The target is a DUF3127 domain-containing protein from the Bacteroidota/Chlorobiota group.

Target sequence: MDELKVKGEVAQILEEQSGTGKNGEWRKQDFILETPGKYPKKICITQWGDKIDQFNVQEGEEVTVYVDLQSREYKGNWYTDVKAWKVERGDGDSQDNPDENVIDMSDMDHDVPF

Starting minibinder: MTIEELADKLRAIYENLSPRQQRKYFHIFNMSMRLMVAAVQGDEEEAGITVAEAARMVRDFRRRIRADQ

Predicted starting complex, target first:
């Protein structure tokens, strides 16, 4: 199955939420990715937990974001999550993104194999 | 209160906002609803927020709205 990914520029980083849940502390932050081209589109993408720091996205960066999609219906409304599990920087001269150590999928959310 | 009742309360607060406030606060509302709905529907892949956290989200949202007056 092909991976879902989208390339664009980080247009805005939104306010982070955090708390202490059943599984310990959690952090969640959305950012807005704007696609290139004649008709740019904006996509709100979610980062969870340590991924916020690992991805370390900054406004103005061009990135490719690998995502999982999920929607939930609640009383007639559909709520869609676009969850980032991998971020790659640049495609021309990506000689060494500091955040690209790697990693393979060692976490449950990152290991959802599609 | 249950997380479902808190989610319904958050929706009611949001739906009674002015159009300007709805545009301003949609992101926080939507993030909070995504968390509460996941908890109500038993999605094991989400953060698993508690009733206390859901209540805090509603209180914090009200506080933001009141401070915007």
């Amino acid at each position: 199955m092909d991976e879902l990914k989208v390339k664009g520029e980080v247009a805005q980083i939104l306010e982070e939420q955090s708390g202490t849940g059943k599984n310990g502390e959690w952090r969640k932050q959305d950012f807005i990715l704007e696609t290139p081209g004649k008709y740019p589109k904006k996509i709100c993408i979610t980062q969870w937990g340590d991924k916020i720091d690992q991805f370390n996205v900054q406004e103005g960066e061009e990135v490719t974001v690998y995502v999982d999609l999920q929607s939930r219906e609640y009383k007639g409304n559909w709520y869609t999550d676009v969850k980032a599990w991998k971020v790659e920087r640049g495609d021309g001269d990506s000689q060494d993104n500091p955040d690209e150590n790697v990693i393979d999928m060692s976490d449950m959310d990152h290991d959802v194999p599609f | 209160m249950t997380i479902e009742e808190l989610a319904d309360k958050l929706r009611a607060i949001y739906e009674n906002l002015s159009p300007r406030q709805q545009r301003k606060y949609f992101h926080i509302f939507n993030m909070s609803m995504r968390l509460m709905v996941a908890a109500v529907q038993g999605d094991e892949e989400e953060a698993g927020i508690t009733v206390a956290e859901a209540a805090r989200m509603v209180r914090d949202f009200r506080r933001r709205i009141r401070a915007d007056q």

All structures and outcomes here come from computational prediction, and real binding may differ.

The first mutant carries R11L/E53H and shows no predicted change in affinity relative to the template (the best design so far, here the starting binder). In helix 3, binder E53 lies against target G19, T20 and W26, hydrogen bonding to W26 and the backbone of T20 and G21. H53 keeps only the W26 packing, while position 11 in helix 1 barely reaches the target with either side chain. New contacts from binder E44 to target K22 and binder E46 to target W48 may offset the losses. The template stays.

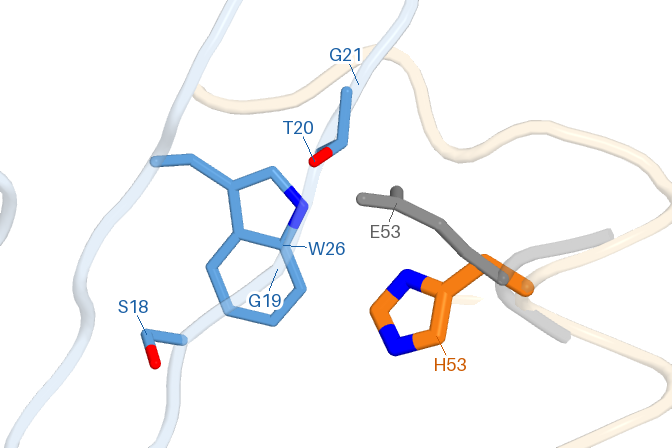
E53H beside target S18, G19, T20, G21 and W26, with the old side chain gray, the new one orange and target residues blue. Throughout, dashed lines are the polar contacts of just the one model drawn; the description keeps to bonds found in a majority of the models.

With H27L/E45D introduced, predicted affinity falls sharply, and the pair is dropped. Binder H27 in helix 2 rests on target L14 and D30, whereas loop residue E45 has no stable contact. The mutant cannot be placed reliably on the target, so neither replacement can be singled out.

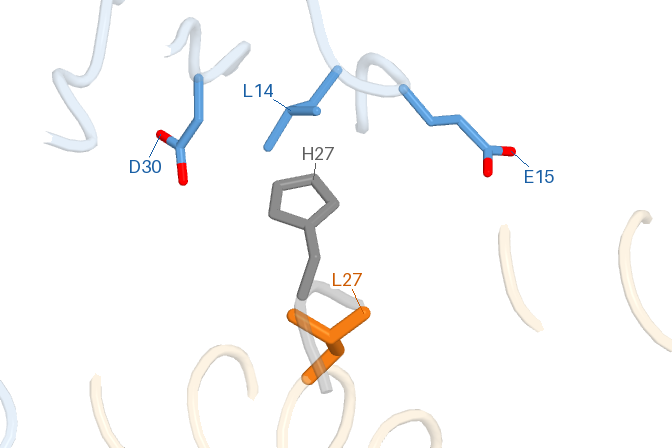
H27L, laid onto the earlier design's pose, with target L14, E15 and D30.

Set against the template, A7L/R64Y is indistinguishable in modelled binding and is not kept. In helix 1, leucine packs against target Y74 as alanine does, although binder M33 loses contact with that ring. In helix 3, tyrosine gives up the salt bridge from binder R64 to target E15, which suggests that this bridge is dispensable.

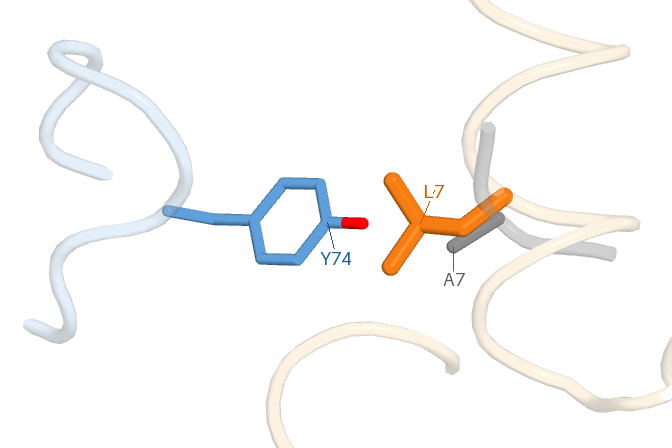
A7L next to target Y74.

For I49G/R56A, the prediction is unaffected binding, so the template stands. Binder loop residue I49 leans on target W26, and R56 in helix 3 hydrogen bonds to the backbone of target S18. Trimming the side chains removes both interactions, so neither appears essential.

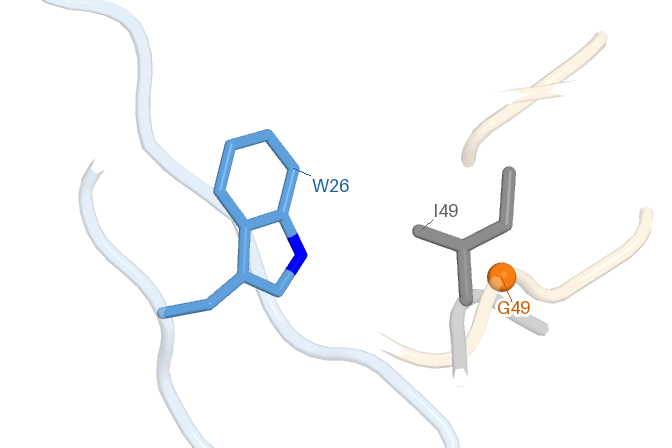
I49G next to target W26.

Compared with the template, the binder carrying D43N shows about the same expected affinity. Binder loop residue D43 hydrogen bonds to target Q70 and forms a salt bridge with target R72, while neutral asparagine only grazes them. The charge seems to add little, perhaps because binder E46 also pairs with R72. D43 stays.

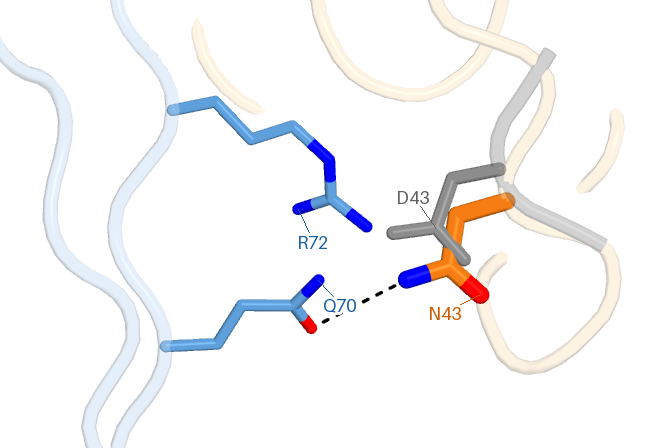
D43N with target Q70 and R72.

When M31N/V37W is introduced, computed affinity drops steeply, and the mutant is discarded. Both positions are in helix 2, where binder M31 lies across target Q17, K28 and D30, and binder V37 fits against target R72, Y74 and Y79. No reliable bound arrangement emerges. Tryptophan may be too bulky for the valine's site, though the shorter, polar asparagine could also contribute.

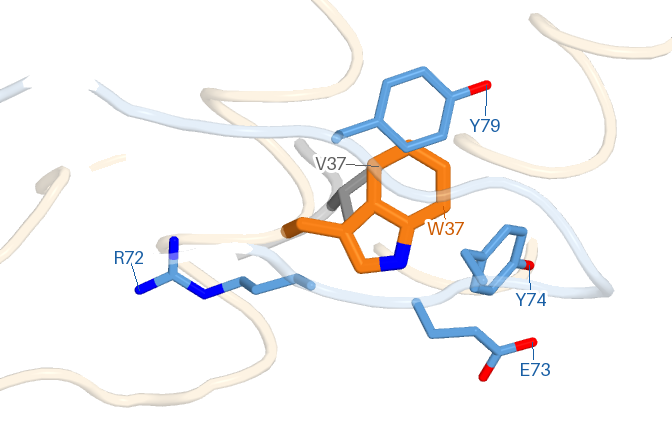
V37W with target R72, E73, Y74 and Y79.

The D8V/A38Q mutant is predicted to be inferior to the template and is set aside. Binder D8 in helix 1 hydrogen bonds to target Y74 and pairs with target K75, which valine's side chain cannot do. Binder A38 in helix 2 sits against target R72, where glutamine may be cramped. Both explanations are tentative, since the mutant's placement is uncertain.

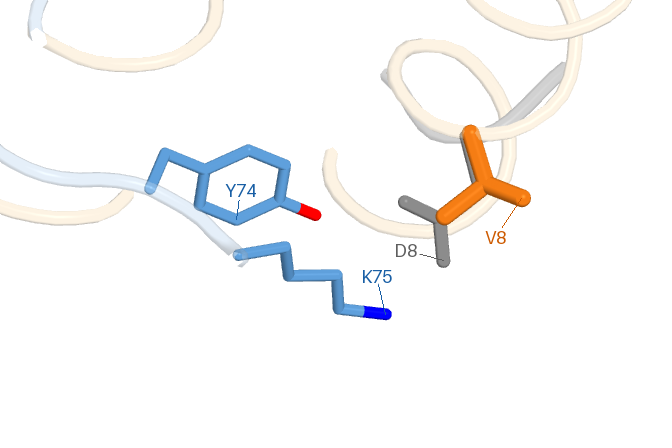
D8V with target Y74 and K75.

The result for A47P is improved predicted binding. In the loop between helices 2 and 3, proline keeps alanine's packing against target W26 and W48, and the backbone there gains hydrogen bonds to target K22 and N23. Proline restricts backbone motion, so it plausibly holds the loop in a shape that suits the target. Binder R11 also gains a hydrogen bond to the backbone of target K75. This mutant becomes the template.

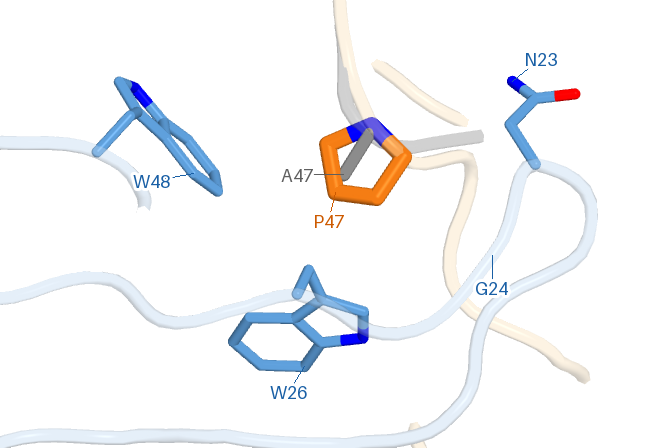
A47P with target N23, G24, W26 and W48.

Relative to the new template, F26S/S32N shows a predicted gain in affinity. Neither original helix 2 residue contacts the target consistently, and binder S26 does not either. Binder N32, however, reaches target Q17 with a hydrogen bond. This amide pairing is the visible candidate for the gain, but the replacements are not tested separately. Both are carried forward.

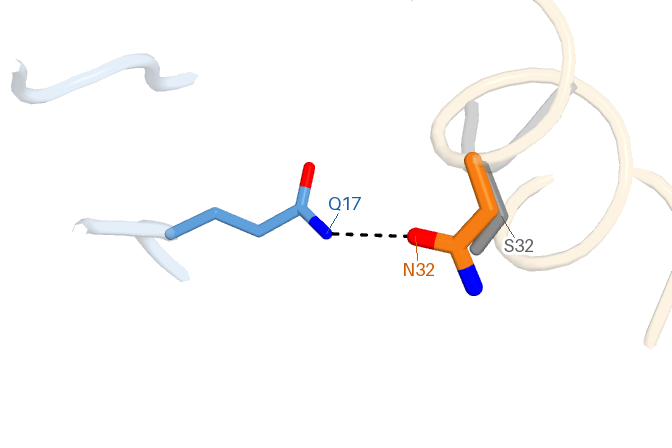
S32N next to target Q17.

With E4Y in place, modelled affinity falls a long way. Binder E4 in helix 1 packs against target Y74 and forms a salt bridge with target K75. Tyrosine packs against both but cannot pair charges. The hydrogen bond from binder R11 to target K75 and the packing of binder E46 on target W48 also disappear. The bulky ring may shift how the binder sits, though the contacts hardly account for so large a drop. E4 stays.

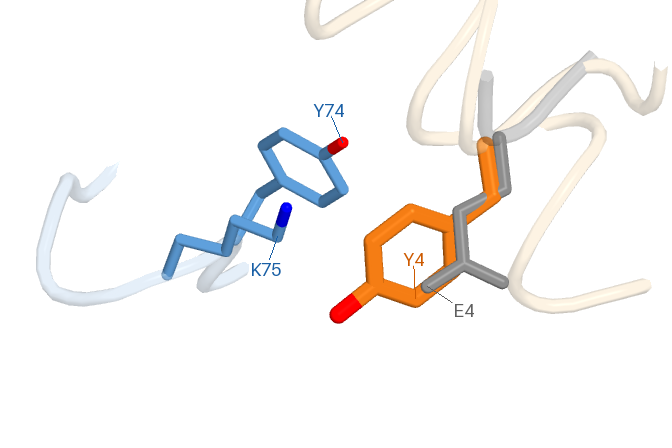
E4Y with target Y74 and K75.

L35V/V40A proves far inferior to the template in predicted binding and is not kept. Binder L35 in helix 2 nestles against target W26, K28 and W48, but the shorter valine reaches only K28. The backbone hydrogen bond from binder P47 to target K22 goes too. Since binder V40 only brushes target Y74, lost packing on the tryptophans is the likelier cause.

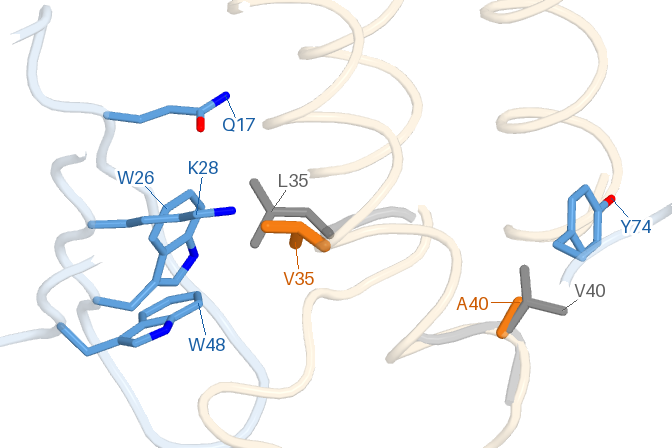
L35V and V40A with target Q17, W26, K28, W48 and Y74.

For G48A/R64Q, the expected result is poorer binding, and the template is unchanged. Binder A48 keeps glycine's backbone hydrogen bond to target K22 and adds packing there, but neighboring P47 loses its own bond to K22, and binder E46 leaves target W48. Binder Q64 loses the salt bridge to target E15. Because that bridge was lost without penalty in A7L/R64Y, a loop distorted by the added methyl group is the more plausible explanation.

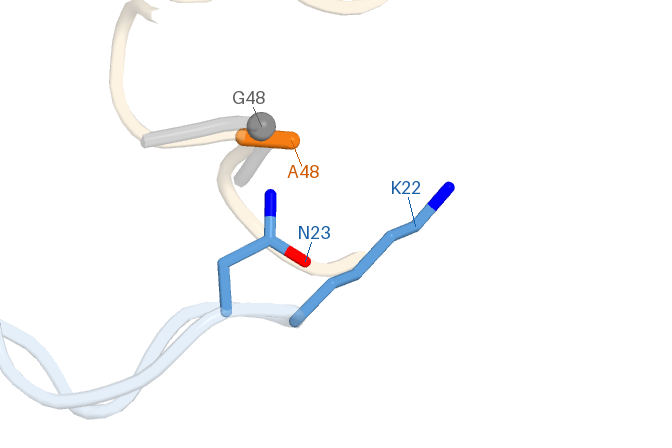
G48A with target K22 and N23.

In comparison to the template, R11M/H27L shows higher predicted affinity, and it becomes the next template. Binder M11 trades a hydrogen bond to the backbone of target K75 for packing against target Y74. Binder L27 keeps target L14 and exchanges D30 for C44, a more nonpolar setting that should suit leucine. Credit cannot be divided, but the earlier loss with H27L evidently depends on E45D or on the older background.

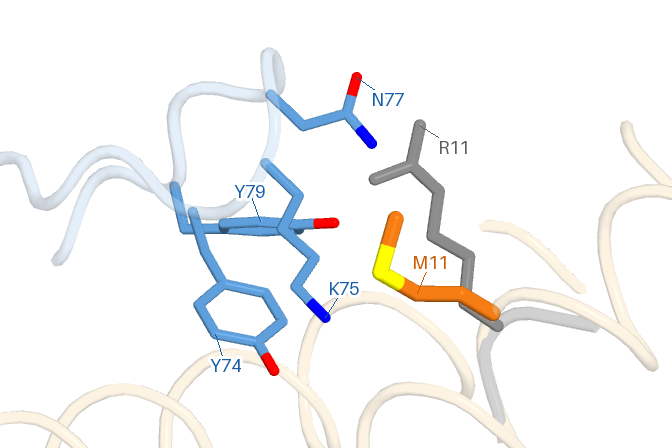
R11M with target Y74, K75, N77 and Y79.

With N30Q/E46M introduced, computed affinity falls, so the pair is dropped. Binder loop residue E46 forms a salt bridge with target R72 and a backbone hydrogen bond to target N23, although it lies near the like-charged target D81. Methionine gives up both bonds and packs on target W48. In helix 2, binder position 30 merely loses a faint contact with target Y79.

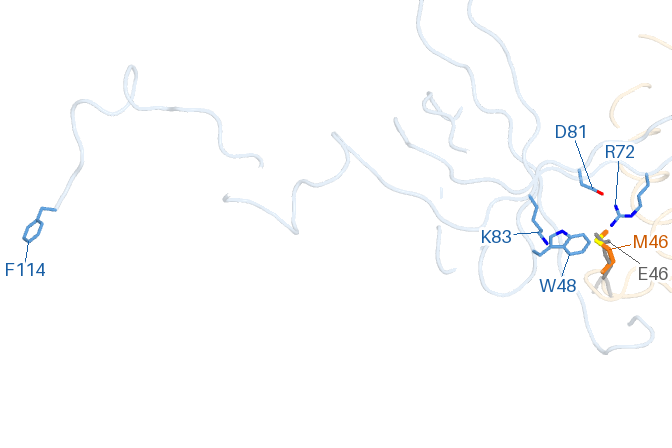
E46M with target W48, R72, D81, K83 and F114.

E46M/V51A is inferior to the template in modelled binding and is also dropped. Binder M46 again swaps the bonds to target R72 and N23 for packing on W48, and binder E4 loses its packing on target Y74. Position 51 in helix 3 has no stable target contact either way, so suspicion falls on the shared E46M.

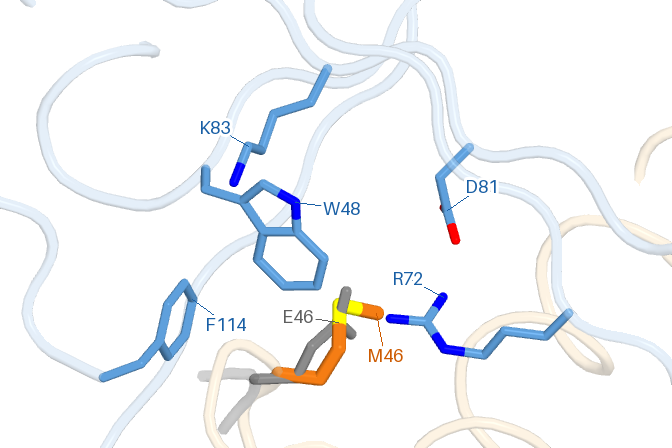
E46M, from the mutant with V51A, beside target W48, R72, D81, K83 and F114.

For G42E/E46M, predicted binding is essentially unaffected, and the template stays. Binder loop position 42 makes no lasting target contact as either residue. Here binder M46 keeps the backbone hydrogen bond to target N23 and packs on both W48 and R72. The salt bridge is absent in every E46M mutant, so preserving the N23 bond and some contact with R72 may matter more than the charge.

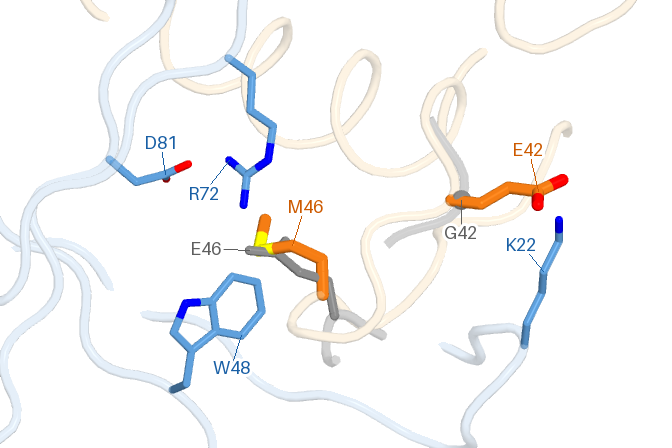
E46M and G42E with target K22, W48, R72 and D81, the old binder laid onto the new pose.

The best design carries R11M/F26S/H27L/S32N/A47P and is predicted to bind far better than the starting binder, with a confidently modelled interface.

Final sequence: MTIEELADKLMAIYENLSPRQQRKYSLIFNMNMRLMVAAVQGDEEEPGITVAEAARMVRDFRRRIRADQ

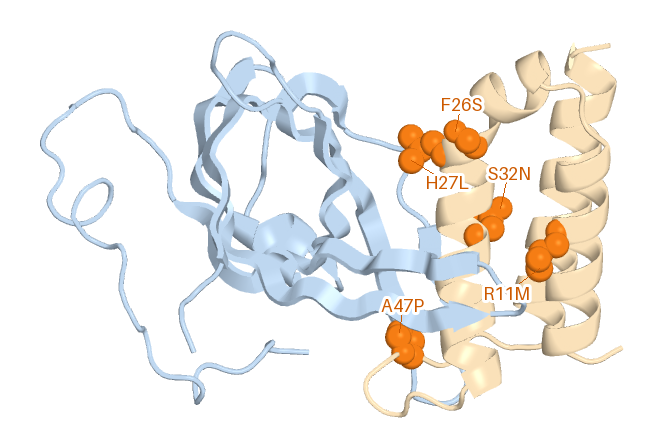
The final complex, with the target pale blue, the binder pale orange and side chains that differ from the start as orange spheres.

The predictions favor a binder that covers the target's aromatic residues with well-fitted nonpolar side chains. Binder L35 and P47 cover target W26 and W48, while binder A7, M11, M33 and V37 surround target Y74. Binder L27 against target L14 and C44, and N32 bonded to target Q17, each belong to a favored pair. The binder loop does best with proline at 47 and glycine at 48, its backbone bonded to target K22 and N23.

Among polar residues, the models support keeping binder E4 and D8 by target Y74 and K75, and E46 by target R72. Binder R34 pairs with target D30 and D81 but is untested. Positions 43, 49, 53, 56 and 64 appear more forgiving. The predictions argue against tyrosine at 4 and, from paired replacements only, against shortening L35, enlarging V37, A38 or G48, and the M31N, D8V and E45D changes.